Editing a minibinder against a Bacillota 8-oxo-dGTP diphosphatase

The target is an 8-oxo-dGTP diphosphatase from Bacillota, or possibly one domain of it: MQQAKLLNMVLIRNAQGQVLVLDKVVREGWEGPTFPGGKVEPNESIYDSCRREAWEETGLTLGKLTCCGMVSWLEEADPELRLFALLFFCDEFSGTLRESREGTLRWMDYEAFRRCEPKSECMNEMLRVYEGEAPEVIFRYKEQRRFAADFYGKEHTDGYGQGI

The starting minibinder is: MKKTAALKRAERLHRRAARLISRRNVSDDVKSAEFLLSMRLMFLADDPGNTARAAKVARALRRLRRLVKGKDSDIRRVFED

Predicted structure:
């Protein structure tokens, strides 16, 4: 039997092609440059969770969400536990940016963000899902370290993998 | 959900260390160990009296402390308080 924590993350892109970056201050990991996102609450849809977290963290009301893929974090010695996230894209939104206790916000050129270092843990591999390489990545940990980032579903990217 | 004193301490130590780690060029092993600690903390918070989960958190804290050496002395001092 496996226990999962469900999460979301959303790449928000404006009309200028810039992406909204959250310079996250740690509460629960992922410190550093990342995209808005968080935990799915009980009885909450993952799509609704993504809209709620974005509003709480950024002040933006998101329109259409596109699911780009999924991520899992697994520890090899602890197979009963999984973190699982859906990765979303959005370029339809309204409202005015409002920072929260989660961190500061900035619009960045996408290529600048892609080259930015450091980023939050696993961000570079998650960008490869957004870029259409595969719809799924699994991060595998053994004791103290990440030892793998395994991509799955490359043969199924016709609808997903067109890129953002 | 009622947090134990042990969980509160572990969360505080983690927040302090993660903040320092995010602001510098640490090894990938340190970054991964910090993330593993955060993952174990998320599950302990769901069941704070779970002694097996608490032990896993304690082990992750000790490993992070051991990985943080030399040039990262301010990060290591988080664990020495």
């Amino acid at each position: 039997m496996q226990q999962a924590k469900l999460l979301n993350m959303v790449l928000i892109r404006n009309a200028q092609g810039q992406v909204l970056v959250l310079d996250k201050v740690v509460r629960e990991g992922w410190e550093g440059p990342t995209f808005p996102g968080g935990k799915v609450e009980p009885n909450e849809s993952i799509y609704d969770s993504c809209r709620r977290e974005a509003w709480e963290e950024t002040g933006l009301t998101l329109g259409k969400l596109t699911c780009c893929g999924m991520v899992s974090w697994l520890e090899e010695a602890d197979p009963e536990l999984r973190l699982f996230a859906l990765l979303f894209f959005c370029d339809e939104f309204s409202g005015t940016l409002r920072e929260s206790r989660e961190g500061t916000l900035r619009w960045m050129d996408y290529e600048a963000f892609r080259r930015c270092e450091p980023k939050s843990e696993c961000m570079n591999e998650m960008l490869r899902v957004y870029e259409g390489e595969a719809p799924e990545v699994i991060f595998r940990y053994k004791e103290q370290r990440r030892f793998a980032a395994d991509f799955y579903g490359k043969e199924h990217t016709d609808g997903y993998g067109q890129g953002i | 959900m009622k947090k134990t004193a042990a969980l509160k301490r572990a969360e505080r130590l983690h927040r302090r260390a993660a903040r320092l780690i995010s602001r510098r060029n640490v090894s990938d092993d340190v970054k991964s160990a910090e993330f593993l600690l955060s993952m174990r903390l998320m599950f302990l918070a769901d069941d704070p009296g779970n002694t097996a989960r608490a032990a896993k958190v304690a082990r992750a804290l000790r490993r992070l402390r051991r990985l943080v050496k030399g040039k990262d002395s301010d990060i290591r001092r988080v664990f020495e308080d």

All structures here are computed rather than measured, as is every verdict on whether an edit strengthens, weakens or maintains binding.

1. The first mutant pairs p.His14Tyr with p.Arg15Trp in helix 1 of the binder, where His14 grazes target Glu28 and Gly29, and Arg15 grazes target Arg27. The pair is predicted to be harmless but no improvement, so the starting design stays. Tyr14 forms a hydrogen bond to the backbone of target Gly29, while Trp15 only brushes target Val26 and Arg27, probably burying too little of its ring to matter.

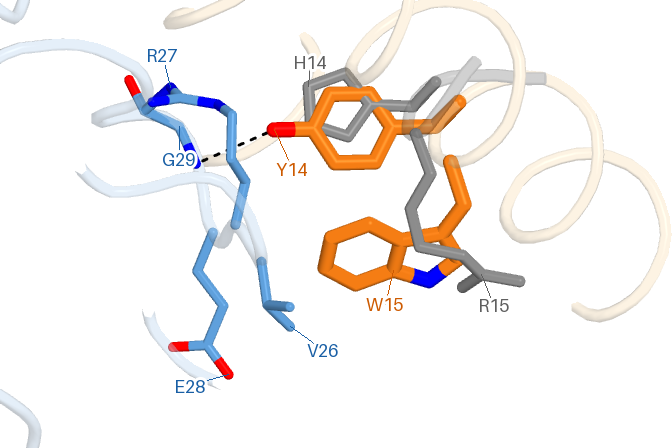
Edits p.His14Tyr and p.Arg15Trp near target Val26, Arg27, Glu28 and Gly29, with old side chains gray, new ones orange and target residues blue. Each close-up shows one of several predicted models, with close polar atoms joined by dashes; a bond that most other predictions lack is treated as absent in the text.

2. In helix 2, p.Ser32Phe comes with p.Phe35Lys. Binder Ser32 rests against target Arg145 and hydrogen-bonds to the backbone of Arg146, while binder Phe35 lies among target Trp30, Trp73, Glu121 and Tyr141. The modelled interaction gets far weaker, and no reliable complex emerges. Putting a charged lysine in largely aromatic surroundings is a plausible cause, but the added bulk at position 32 could also contribute.

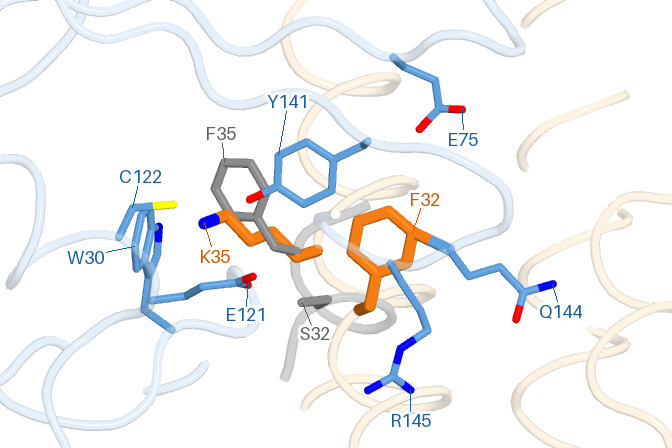
Edits p.Phe35Lys and p.Ser32Phe, with target residues including Trp30, Glu121, Tyr141 and Arg145.

3. This mutant carries p.Ala18Ser in helix 1 and p.Lys31Arg in helix 2. Binder Ala18 just reaches target Glu31, and binder Lys31 hydrogen-bonds to the backbone of target Lys119. Predicted binding is essentially unchanged, and neither edit is kept. Ser18 settles against target Val26, whereas Arg31 loses the hydrogen bond and only skims target Glu121. A small gain and loss may cancel, or neither contact may matter much.

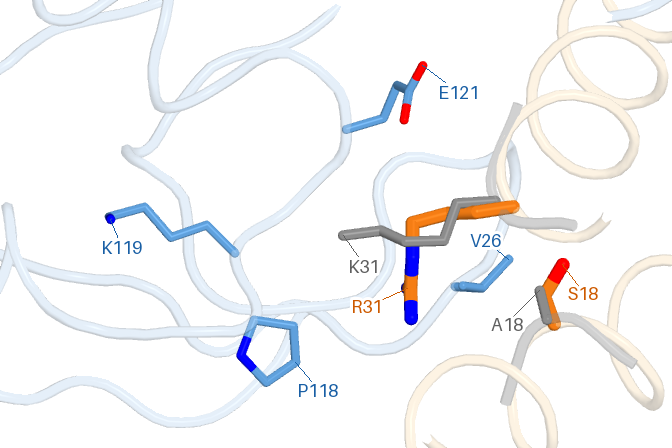
Edits p.Lys31Arg and p.Ala18Ser with target Val26, Pro118, Lys119 and Glu121.

4. The single edit p.Leu36Gln changes a helix 2 leucine that leans on target Glu75 and Gln144. It is computed to be strongly unfavorable, leaving the binder's placement uncertain. Although those target residues have polar tips, their stems are hydrocarbon. Leucine probably covers these stems, whereas an amide would have to shed water to do so.

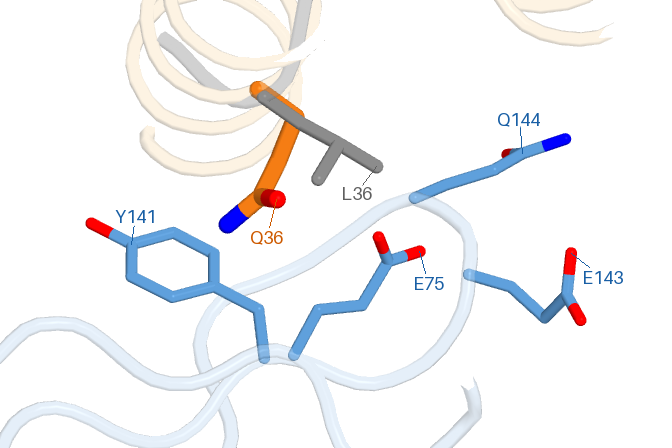
Edit p.Leu36Gln laid onto the earlier design's pose, beside target Glu75, Tyr141, Glu143 and Gln144.

5. Here p.His14Tyr appears alone, replacing the helix 1 histidine that lightly touches target Glu28 and Gly29. The modelled interaction holds about level, and the starting design remains the best design so far. Tyr14 lies against target Glu28 and hydrogen-bonds to the Gly29 backbone. Elsewhere, binder Ser32 meets target Tyr141 and binder Met39 meets target Arg82. Extra contacts in a model need not add up to stronger predicted binding.

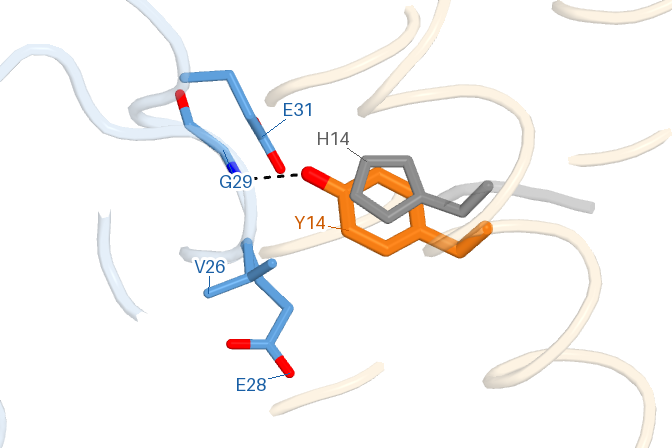
Edit p.His14Tyr with target Val26, Glu28, Gly29 and Glu31.

6. With p.Leu36Glu, an acid replaces the helix 2 leucine next to target Glu75 and Gln144. The edit is predicted to be very harmful, and there is no dependable structure to inspect. Repulsion from target Glu75 may play a part, but neutral glutamine also fares badly, so the loss of a nonpolar side chain is the simpler inference.

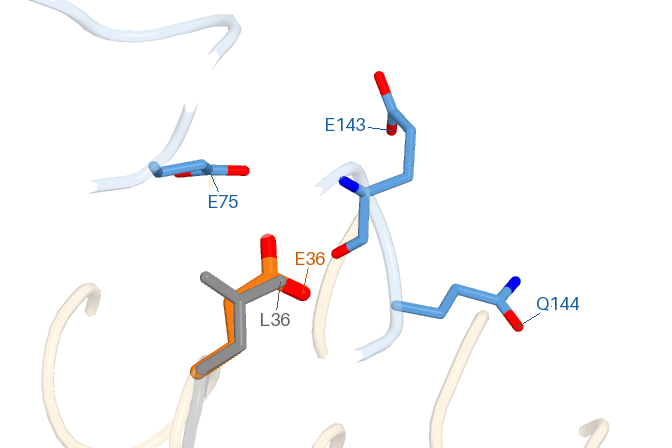
Edit p.Leu36Glu overlaid on the earlier design's pose, with target Glu75, Glu143 and Gln144.

7. The edit p.Ser38Tyr enlarges a helix 2 residue that makes only glancing contact with target Glu28 and Gly29. The modelled interaction gets weaker, though less drastically than with the Leu36 edits. The ring's contacts cannot be read with confidence. There may be too little room for it beside this target loop, since a lightly engaged residue does not always face an empty pocket.

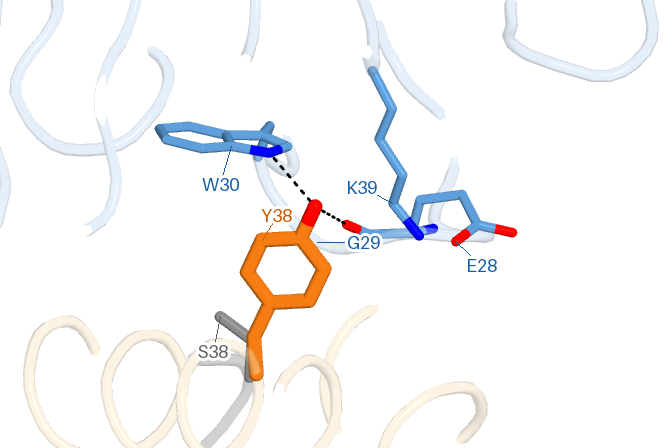
Edit p.Ser38Tyr beside target Glu28, Gly29, Trp30 and Lys39.

8. Asparagine enters helices 2 and 3 through p.Leu36Asn and p.Arg53Asn. Binder Leu36 sits against target Glu75 and Gln144, and binder Arg53 hydrogen-bonds to target Gln3. The combination is computed to be highly unfavorable and yields no trustworthy binding mode. This agrees with the other polar replacements of Leu36, although the cost of removing Arg53 cannot be separated out.

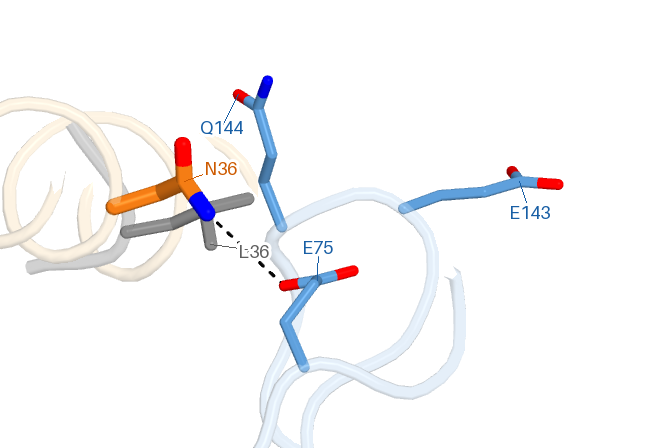
Edit p.Leu36Asn with target Glu75, Glu143 and Gln144.

9. In p.Phe43Tyr, a hydroxyl is added to a helix 2 ring that lies across target strand residues Gln3, Lys5, Leu81 and Leu83. Predicted binding falls sharply, and the binder no longer docks convincingly. The hydroxyl may be pushed toward the target's leucines, where it would lack space or a hydrogen-bond partner.

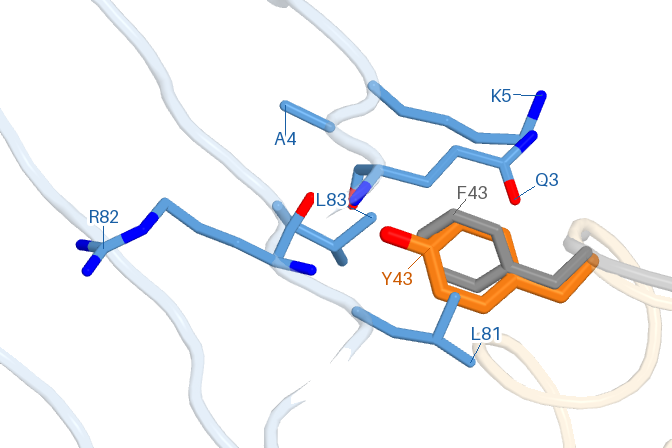
Edit p.Phe43Tyr placed on the earlier design's pose, with target residues including Gln3, Lys5, Leu81 and Leu83.

10. This mutant joins p.His14Tyr in helix 1 to p.Lys56Arg in helix 3. Binder His14 skims target Glu28 and Gly29, while binder Lys56 rests on target Asp78 and forms a salt bridge with it. The modelled interaction gets much stronger, making this the best design so far, and both edits are carried forward. Tyr14 again meets target Glu28 and the Gly29 backbone, and Arg56 keeps the lysine's contacts. Binder Asp28 gains a salt bridge to target Arg146, binder Met39 reaches target Leu74, and binder Ser32 leaves target Arg145. Binder Glu34 now sits near the like-charged target Glu31. Since p.His14Tyr alone is neutral, the arginine appears to matter, by itself or together with the tyrosine. Its broad guanidinium group may suit the aspartate better, but the local contacts do not explain so large a gain.

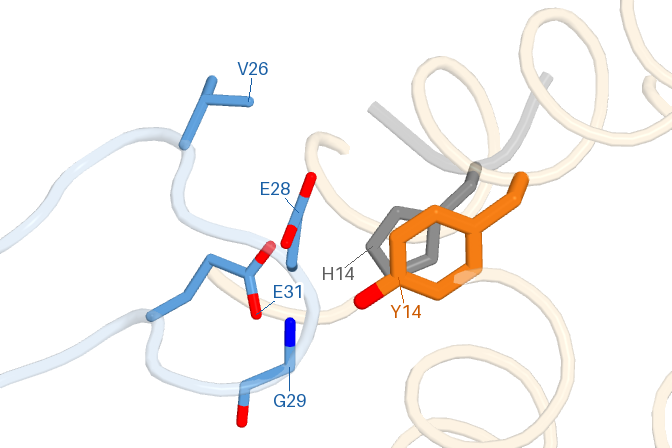
Edit p.His14Tyr among target Val26, Glu28, Gly29 and Glu31.

11. On this new background, p.Phe43Trp alters the helix 2 ring that touches target Gln3, Lys5, Leu81, Arg82 and Leu83. It is predicted to be harmless, with no clear benefit, and is not kept. Trp43 covers much the same patch, trading target Arg82 for Ala4. Among other shifts, binder Asp29 and Ser32 gain hydrogen bonds to the backbones of target Arg146 and Phe147, respectively. Because a larger ring fits, tyrosine's problem is more likely the position or polarity of its hydroxyl than overall size.

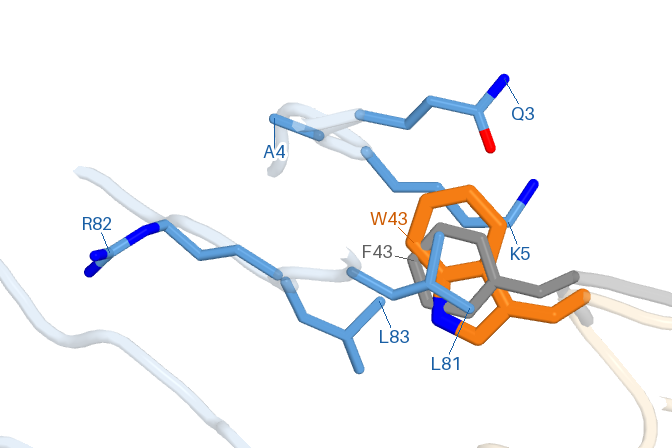
Edit p.Phe43Trp with target Gln3, Ala4, Lys5, Leu81, Arg82 and Leu83.

12. Helix 2 now receives p.Ser32Ile and p.Leu36Gln. In the best design so far, Ser32 loosely borders target Glu121, Tyr141, Arg146 and Phe147, and Leu36 presses on target Glu75 and Tyr141. The pair is computed to be very unfavorable, with no well-defined complex. Glutamine's earlier result suggests it could account for the drop, so the effect of isoleucine remains unknown.

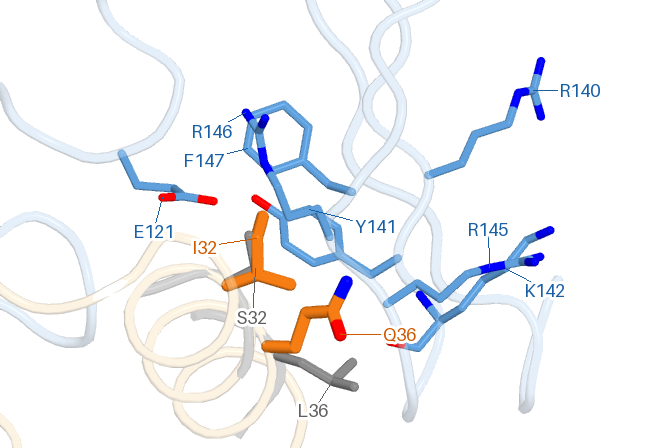
Edits p.Leu36Gln and p.Ser32Ile laid onto the earlier design's pose, near target residues including Glu121, Tyr141, Arg146 and Phe147.

13. The edits p.Arg24Ser and p.Ser32Asp change a binder loop arginine that has no lasting target contact and the helix 2 serine bordering target Glu121, Tyr141, Arg146 and Phe147. Together they are predicted to be severely harmful, and the new contacts are uncertain. Asp32 might be repelled by target Glu121. Both edits also shift the binder toward negative charge against a surface rich in acids, so neither can take the blame alone.

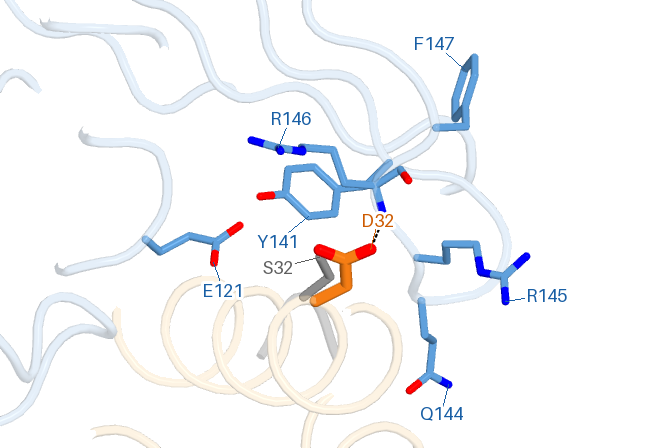
Edit p.Ser32Asp with target residues including Glu121, Tyr141, Arg146 and Phe147.

14. This mutant combines p.Leu36Thr and p.Phe43Gln in helix 2. The leucine contacts target Glu75 and Tyr141, and the phenylalanine covers the target strands around Lys5, Leu81 and Leu83. The modelled interaction gets much weaker, and the binder cannot be placed reliably. Each edit puts a smaller, polar side chain in place of a hydrophobic one, so lost packing at either or both sites is a likely cause.

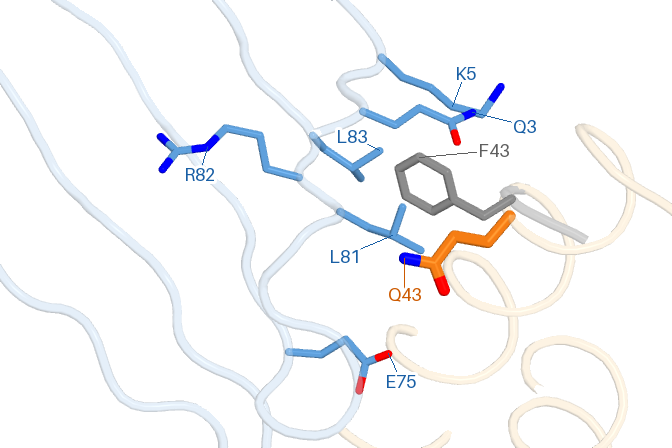
Edit p.Phe43Gln overlaid on the earlier design's pose, with target residues including Gln3, Lys5, Leu81 and Leu83.

15. The edit p.Glu34Arg reverses the charge of a helix 2 residue lying close to target Glu31. It is predicted to be helpful and is kept. Arg34 forms salt bridges with target Glu31 and Glu121 and hydrogen-bonds to the backbone of target Gly29. Binder Asp29 and Ser32 gain hydrogen bonds to the target backbone at Arg146 and Phe147, and binder Met39 trades target Leu74 for Tyr141. Those more distant shifts also occur in the neutral p.Phe43Trp mutant, so turning repulsion into attraction at position 34 is the likelier reason for the gain.

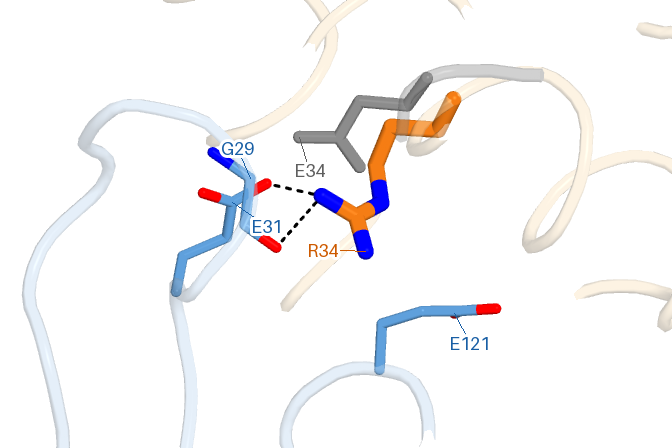
Edit p.Glu34Arg with target Gly29, Glu31 and Glu121.

The best design overall carries p.His14Tyr, p.Glu34Arg and p.Lys56Arg, and its predicted binding is far stronger than that of the starting design: MKKTAALKRAERLYRRAARLISRRNVSDDVKSARFLLSMRLMFLADDPGNTARAARVARALRRLRRLVKGKDSDIRRVFED

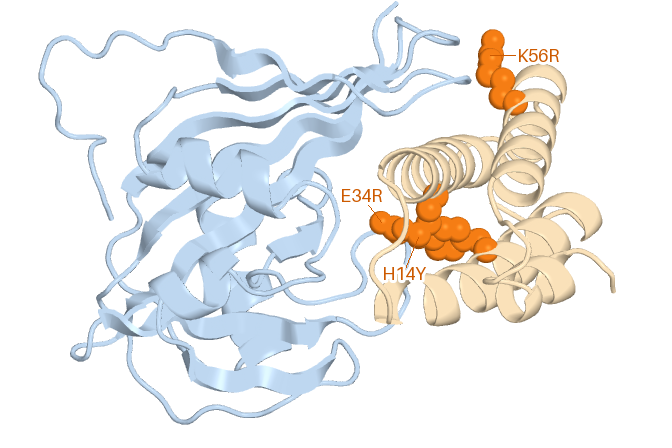
The whole final complex, with the target pale blue, the binder pale orange and the side chains that differ from the start as orange spheres.

Against this target, the predictions favor a hydrophobic stripe along binder helix 2. Phe35, Leu36, Met39, Met42 and Phe43 cover a target surface that includes Trp30, Trp73, Leu81, Leu83 and Tyr141. Single edits support keeping leucine at binder position 36 and phenylalanine or tryptophan at 43. The case for an aromatic ring at 35 rests on its contacts and a paired edit, and the case for the methionines on contacts alone.

Around that stripe, the models favor positive side chains facing the target's acids. Binder Arg34 pairs with target Glu31 and Glu121, and binder Arg56 with target Asp78, although the benefit of Arg56 is seen only alongside binder Tyr14. The unedited binder Arg40 and Arg59 follow the same pattern around target Glu75 and Glu143, while binder Asp46 complements target Lys5.

The predictions argue against polar or acidic residues at binder position 36, tyrosine at 38 or 43, and glutamate at 34. Serine is the cautious choice at 32, since every replacement there belongs to a much poorer mutant, though always in company with another edit.